Client: A glutamate stands out among the alanines on one helix of my target, a carrier domain-containing protein from Actinomycetes. How does my nanobody meet it?

The target sequence is: MGMSITDRIILVLTELNVPTATVAPDTTFEAMEIDSLLLEELALRLQKSFGIAIEPGELVPEQTVAEAAAVLAAKGVTVA

The starting nanobody is: EVQLVESGGGLVQPGGSLRLSCAASGFTFDPLSIIGWVRRAPGKGEELVARLIPINGFTSYADSVKGRFTISADISKNTAYLQMNSLRVEDTAVYYCARRNVLRPSRIDDFDYWGQGTLVTVSS

Consultant: That is target E67, numbering sequentially along each chain rather than by an antibody scheme. All structures and binding changes here are computed predictions, not laboratory measurements.

Binder R51 forms a salt bridge with E67, and binder I53 lies against it. Binder L32, I55 and V102 cover the target's hydrophobic patch of A70, V71, A73 and A74. Binder N56 hydrogen-bonds to the backbone of target A66, binder F58 rests on target D26 and A66, and binder P105 meets target V60. Each mutant is compared with the parent sequence, meaning the best design up to that point.

Client: What does F58→W do in the binder's CDR2?

Consultant: The mutant is predicted to bind more weakly. Phenylalanine lies against target D26 and A66, whereas tryptophan leaves the binder without a reliable placement. The larger ring may fit poorly, but that is an inference. F58 stays.

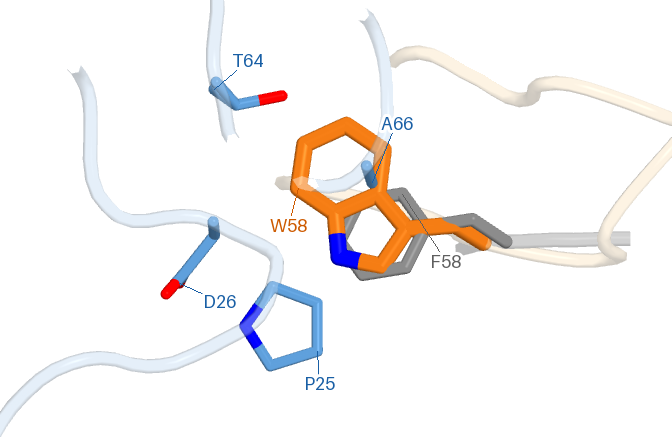
F58→W near target P25, D26, T64 and A66, with the old side chain gray, the new one orange and target residues blue. Each close-up shows one of several predicted models, with close polar atoms joined by dashes; the text follows the consensus of the predictions, so the two can differ.

Client: And S106→N, in CDR3?

Consultant: Predicted binding is reduced. Serine only grazes target E62, and the asparagine complex is too uncertain to read contacts from. The loop may have little room for a longer side chain, and the parent sequence keeps serine.

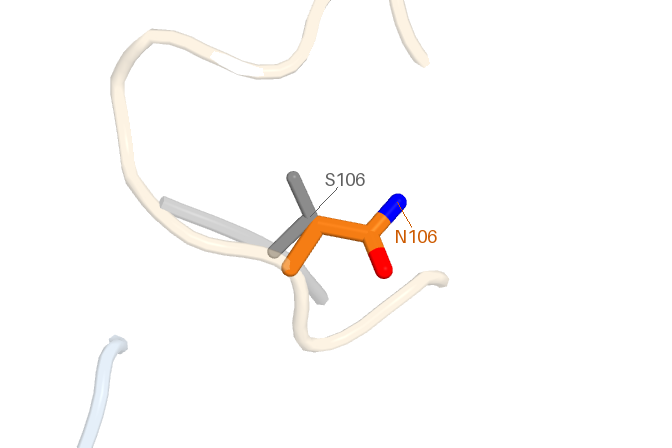
S106→N, with the mutant laid onto the pose of the parent sequence.

Client: What about I108→P in the same loop?

Consultant: This mutant is predicted to bind much more tightly. Isoleucine has no consistent contact, but proline settles against target T28 and T64, and neighboring binder R107 now reaches target E62. Proline restricts the backbone, so it plausibly holds CDR3 in a shape that suits these target loops. This becomes the parent sequence.

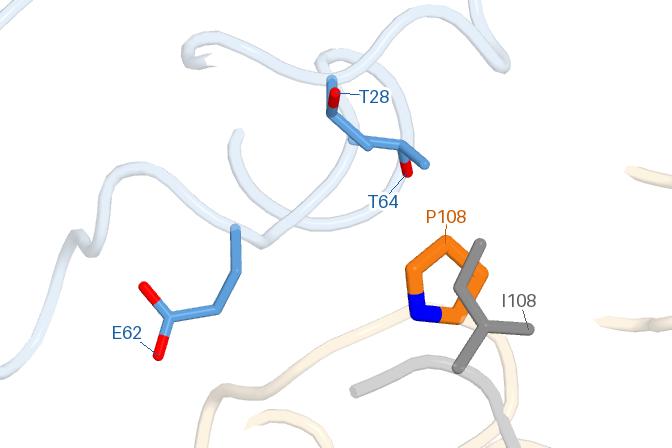
I108→P with target T28, E62 and T64.

Client: How does S106→G fare on that background?

Consultant: Predicted binding is greatly reduced, so serine stays. It brushes target V60, E62, Q63 and E67, while glycine makes a backbone-to-backbone hydrogen bond with target G57. Binder L103 gains contact with target V71, A74 and K75, but binder I34 and P105 lose their respective contacts with target E67 and E58, and binder R100 loses its salt bridge to E67. A more flexible loop seems to rearrange at the expense of that glutamate.

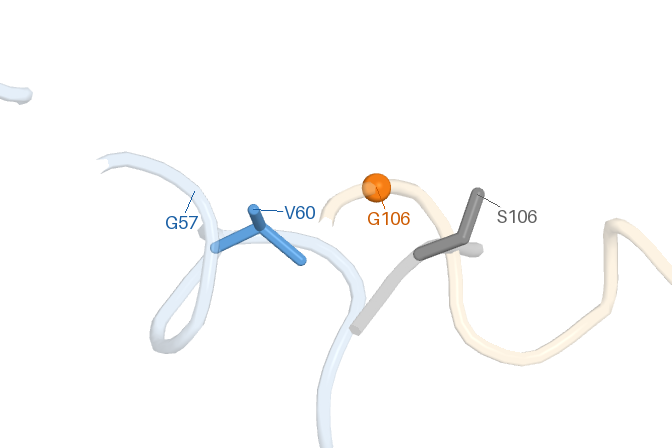
S106→G near target G57 and V60, with the old binder laid onto the new pose.

Client: Suppose CDR2 takes P54→V, N56→M and F58→Y together.

Consultant: Predicted binding is improved, and all three carry forward. Binder position 54 makes no lasting contact before or after. M56 trades asparagine's hydrogen bond to the target A66 backbone for nonpolar contact with target A69 and A70. Y58 keeps the ring against target P25, D26 and A66 and adds a hydrogen bond to D26. Binder I53, L103 and P105 also pick up target A66, V71 and Q63, respectively. Both methionine and tyrosine look chemically suitable, but no single replacement can take the credit.

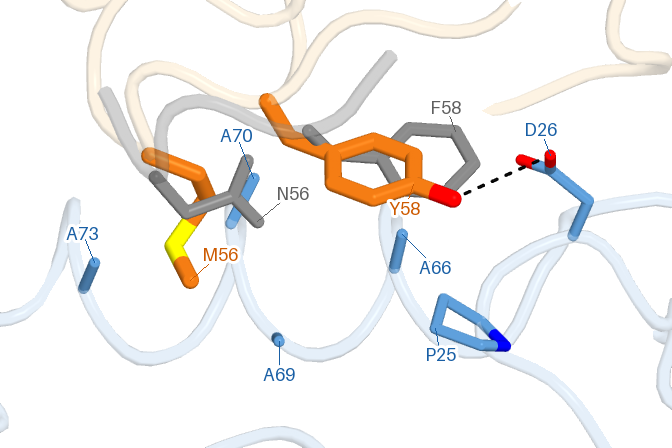
F58→Y and N56→M with target P25, D26, A66, A69, A70 and A73.

Client: What happens with Y58→L?

Consultant: It is predicted to bind more weakly than the new parent sequence. Leucine keeps only target A66, giving up P25 and D26 along with the hydrogen bond, and binder V102 loses target V71. Hydrophobicity alone apparently cannot replace the ring's reach, so tyrosine remains.

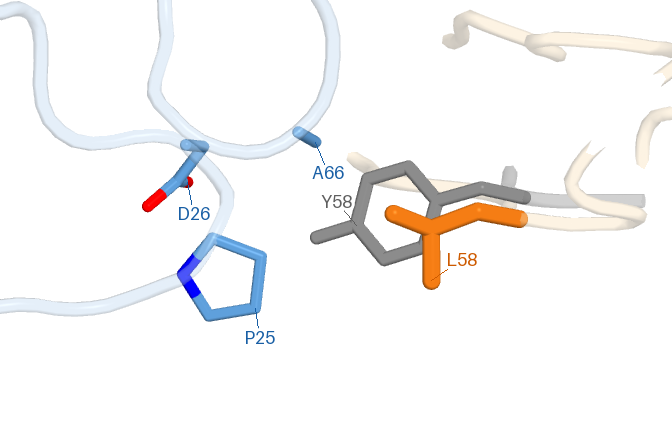
Y58→L beside target P25, D26 and A66.

Client: And M56→W in CDR2, combined with R100→K and R107→K in CDR3?

Consultant: Predicted binding falls sharply, and none is kept. In the parent sequence, M56 covers target A69 and A70, R100 pairs with target E67, and R107 touches target E62. The mutant has no trustworthy bound arrangement. The lysines preserve charge, which makes tryptophan's bulk a suspect, but the effects cannot be separated here.

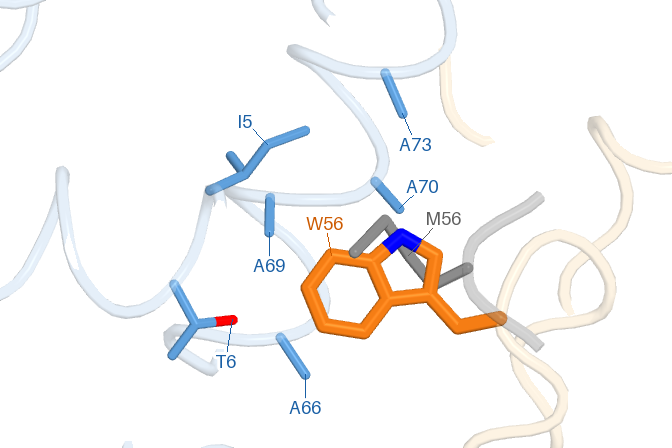
M56→W with target I5, T6, A66, A69, A70 and A73.

Client: What does Y58→R give?

Consultant: A mutant predicted to bind much more weakly. Arginine keeps target P25 and forms a salt bridge with D26, but loses A66, while binder V102 and L103 both come away from target V71. The charge pair does not seem to make up for a flat ring spanning the target's loop and helix. Tyrosine stays.

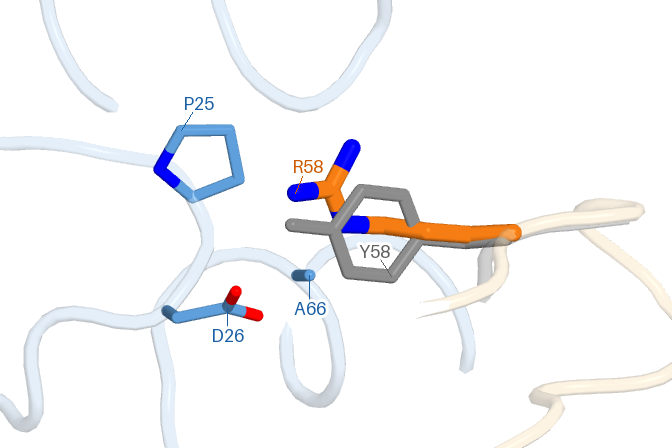
Y58→R beside target P25, D26 and A66.

Client: How about R107→Y in CDR3?

Consultant: Predicted binding is reduced, and arginine is retained. Either side chain lies against target E62, though binder V102 loses target V71 in the mutant. A positive charge may be useful near this acidic loop even without a salt bridge.

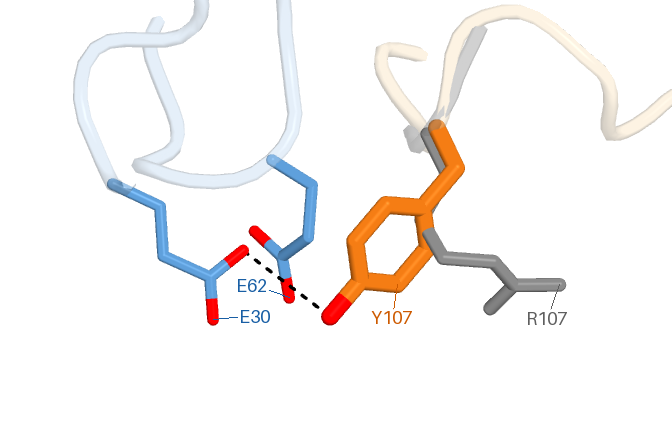
R107→Y with target E30 and E62.

Client: And V102→Y, also in CDR3?

Consultant: Much weaker binding is predicted. Valine fits against target A70 and V71, while the tyrosine mutant cannot be placed with confidence. A large ring probably needs more room than this close approach to the helix allows. Valine stays.

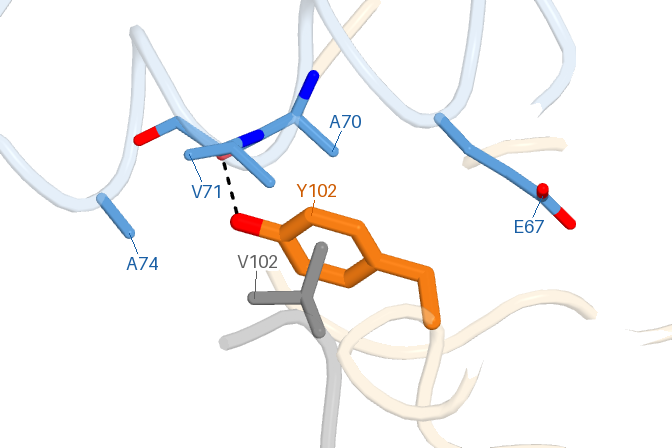
V102→Y with target E67, A70, V71 and A74.

Client: What comes of M56→L in CDR2?

Consultant: It is predicted to bind more tightly and becomes the parent sequence. Leucine covers the same target A69 and A70, while binder I53 loses target E67 and binder L103 loses target V71, so the contacts alone do not explain the gain. Perhaps leucine, being less flexible than methionine, settles onto the alanines at a lower cost.

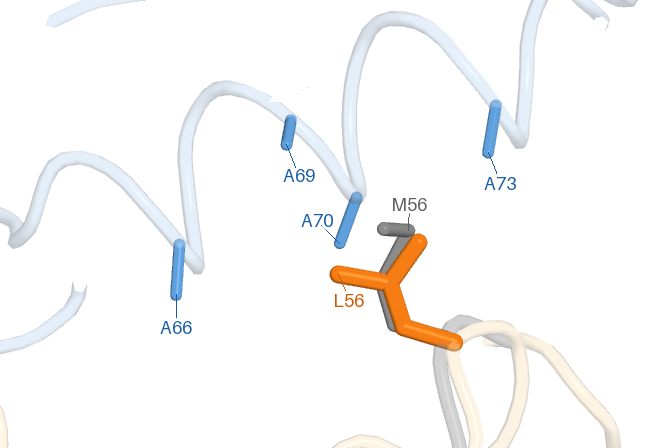
M56→L with target A66, A69, A70 and A73.

Client: What if I34→N in CDR1 joins R51→H and Y58→N in CDR2?

Consultant: Predicted binding is greatly reduced, and the parent sequence stands. There, I34 touches target E67, R51 pairs with E67 and hydrogen-bonds to target T64, and Y58 spans target P25, D26 and A66. No dependable pose emerges for the mutant. Losing arginine's charge and reach together with two broad nonpolar surfaces could undermine the center of the interface, though each share is unknown.

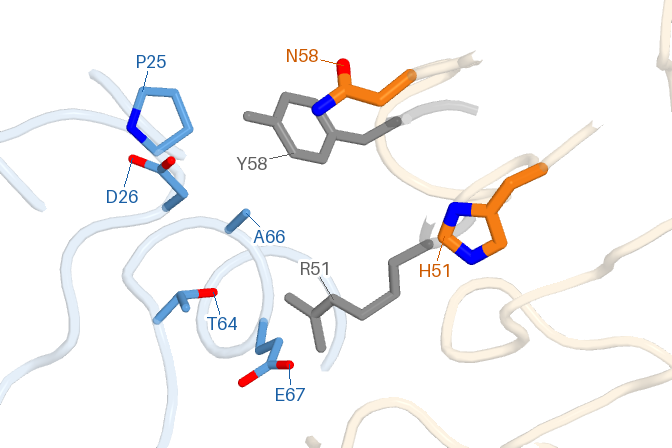
Y58→N and R51→H with target P25, D26, T64, A66 and E67.

Client: What does R100→K do by itself?

Consultant: Predicted binding is essentially unchanged. Lysine preserves the salt bridge to target E67, binder R51 gains one to target D26, and binder R51 and I53 gain close contact with E67. Either positive side chain seems to serve, suggesting that this replacement alone does not account for the earlier result with M56→W and R107→K. The parent sequence keeps arginine.

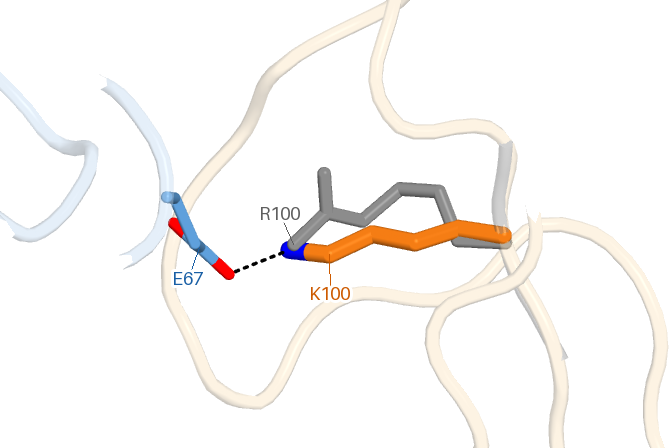
R100→K beside target E67.

Client: And I34→Q in CDR1?

Consultant: This one is predicted to bind more weakly. Glutamine keeps isoleucine's contact with target E67 and adds a hydrogen bond to it. However, binder R51 switches its salt bridge from E67 to target D26, which also gains a hydrogen bond from binder S60. Glutamine may be displacing a more valuable partner of E67, so isoleucine stays.

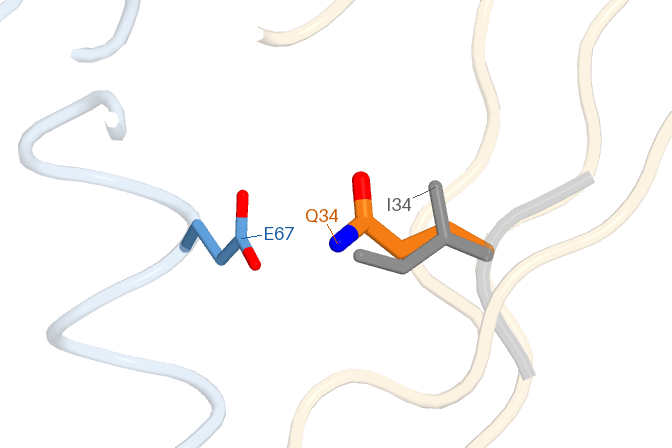
I34→Q beside target E67.

Client: How do I53→H and Y58→F in CDR2 fare with S106→R in CDR3?

Consultant: Predicted binding drops steeply, and none carries forward. In the parent sequence, I53 rests on target A66, Y58 hydrogen-bonds to target D26, and S106 skims the target loop around E62. The mutant's position is too uncertain to assign contacts. Phenylalanine lacks the hydroxyl, histidine adds polarity and arginine adds bulk, and any of these could contribute.

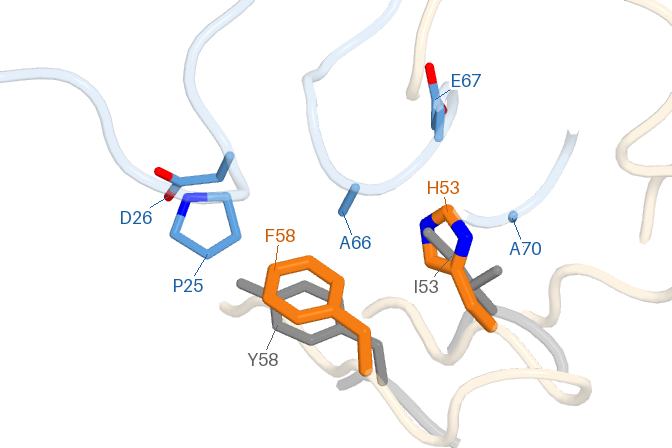
Y58→F and I53→H with target P25, D26, A66, E67 and A70.

Client: What about S106→F alone?

Consultant: The mutant is predicted to bind far more weakly. Phenylalanine grazes target E62 and E67 but lacks serine's light contact with V60 and Q63. Binder R51 loses its hydrogen bond to target T64 and gains a salt bridge to D26, while binder I53 and L103 regain target E67 and V71, respectively. Serine stays. Taken with asparagine and glycine, this suggests a need for a small residue without glycine's freedom.

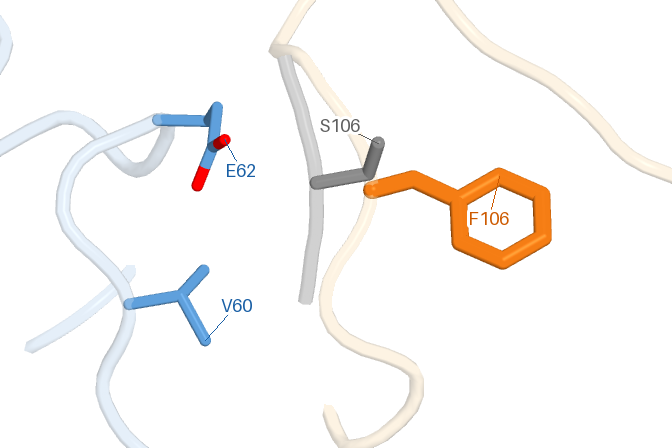
S106→F with target V60 and E62.

Client: And R107→P, next to it?

Consultant: Predicted binding is much reduced, so arginine remains. Proline still touches target E62, binder R51 and I53 gain contact with target E67, and binder L103 reaches target A74. Those contacts do not explain the decline. Lost charge would fit the tyrosine result too, and proline may additionally strain the loop.

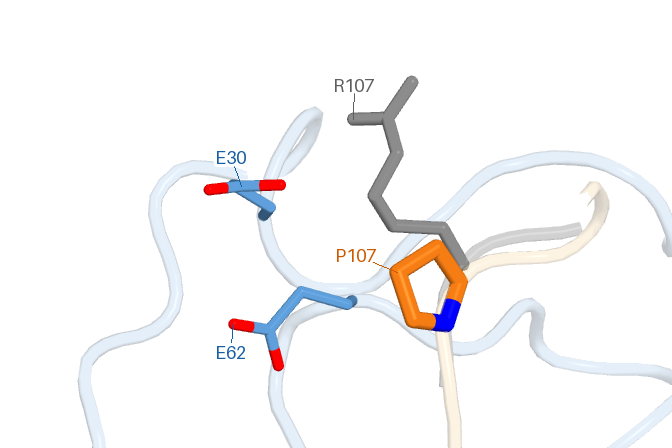
R107→P with target E30 and E62.

Client: Which design comes out best overall?

Consultant: The one carrying P54→V, N56→L, F58→Y and I108→P. It is predicted to bind much more tightly than the starting nanobody, with a confidently modelled interface.

Its sequence is: EVQLVESGGGLVQPGGSLRLSCAASGFTFDPLSIIGWVRRAPGKGEELVARLIVILGYTSYADSVKGRFTISADISKNTAYLQMNSLRVEDTAVYYCARRNVLRPSRPDDFDYWGQGTLVTVSS

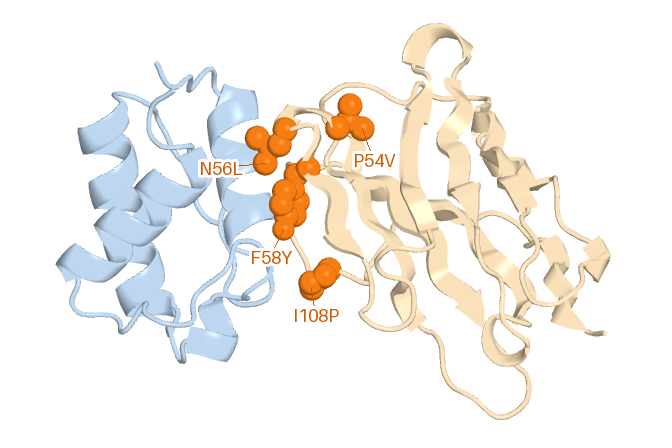
The whole final complex, with the target pale blue, the binder pale orange and side chains that differ from the start as orange spheres.

Client: So what does this target want from a binder?

Consultant: The predictions favor positive charge around target E67, supplied by binder R51 and by arginine or lysine at 100, with nonpolar I34 alongside. For the target's alanine-rich helix, they favor aliphatic side chains of moderate size: binder L32, I53, I55, L56 and V102. At binder position 58 they favor tyrosine, whose ring spans target P25, D26 and A66 and which hydrogen-bonds to D26. In CDR3 they favor small S106, R107 beside target E62, and proline at 108 against target T28 and T64, while binder P105 covers target E58, V60 and Q63.

They disfavor large rings at binder positions 102 and 106, glycine or asparagine at 106, tyrosine or proline at 107, and tryptophan, leucine or arginine at 58. They also argue against adding a hydrogen bond or salt bridge when the price is an existing salt bridge to target E67 or the close nonpolar fit along its helix.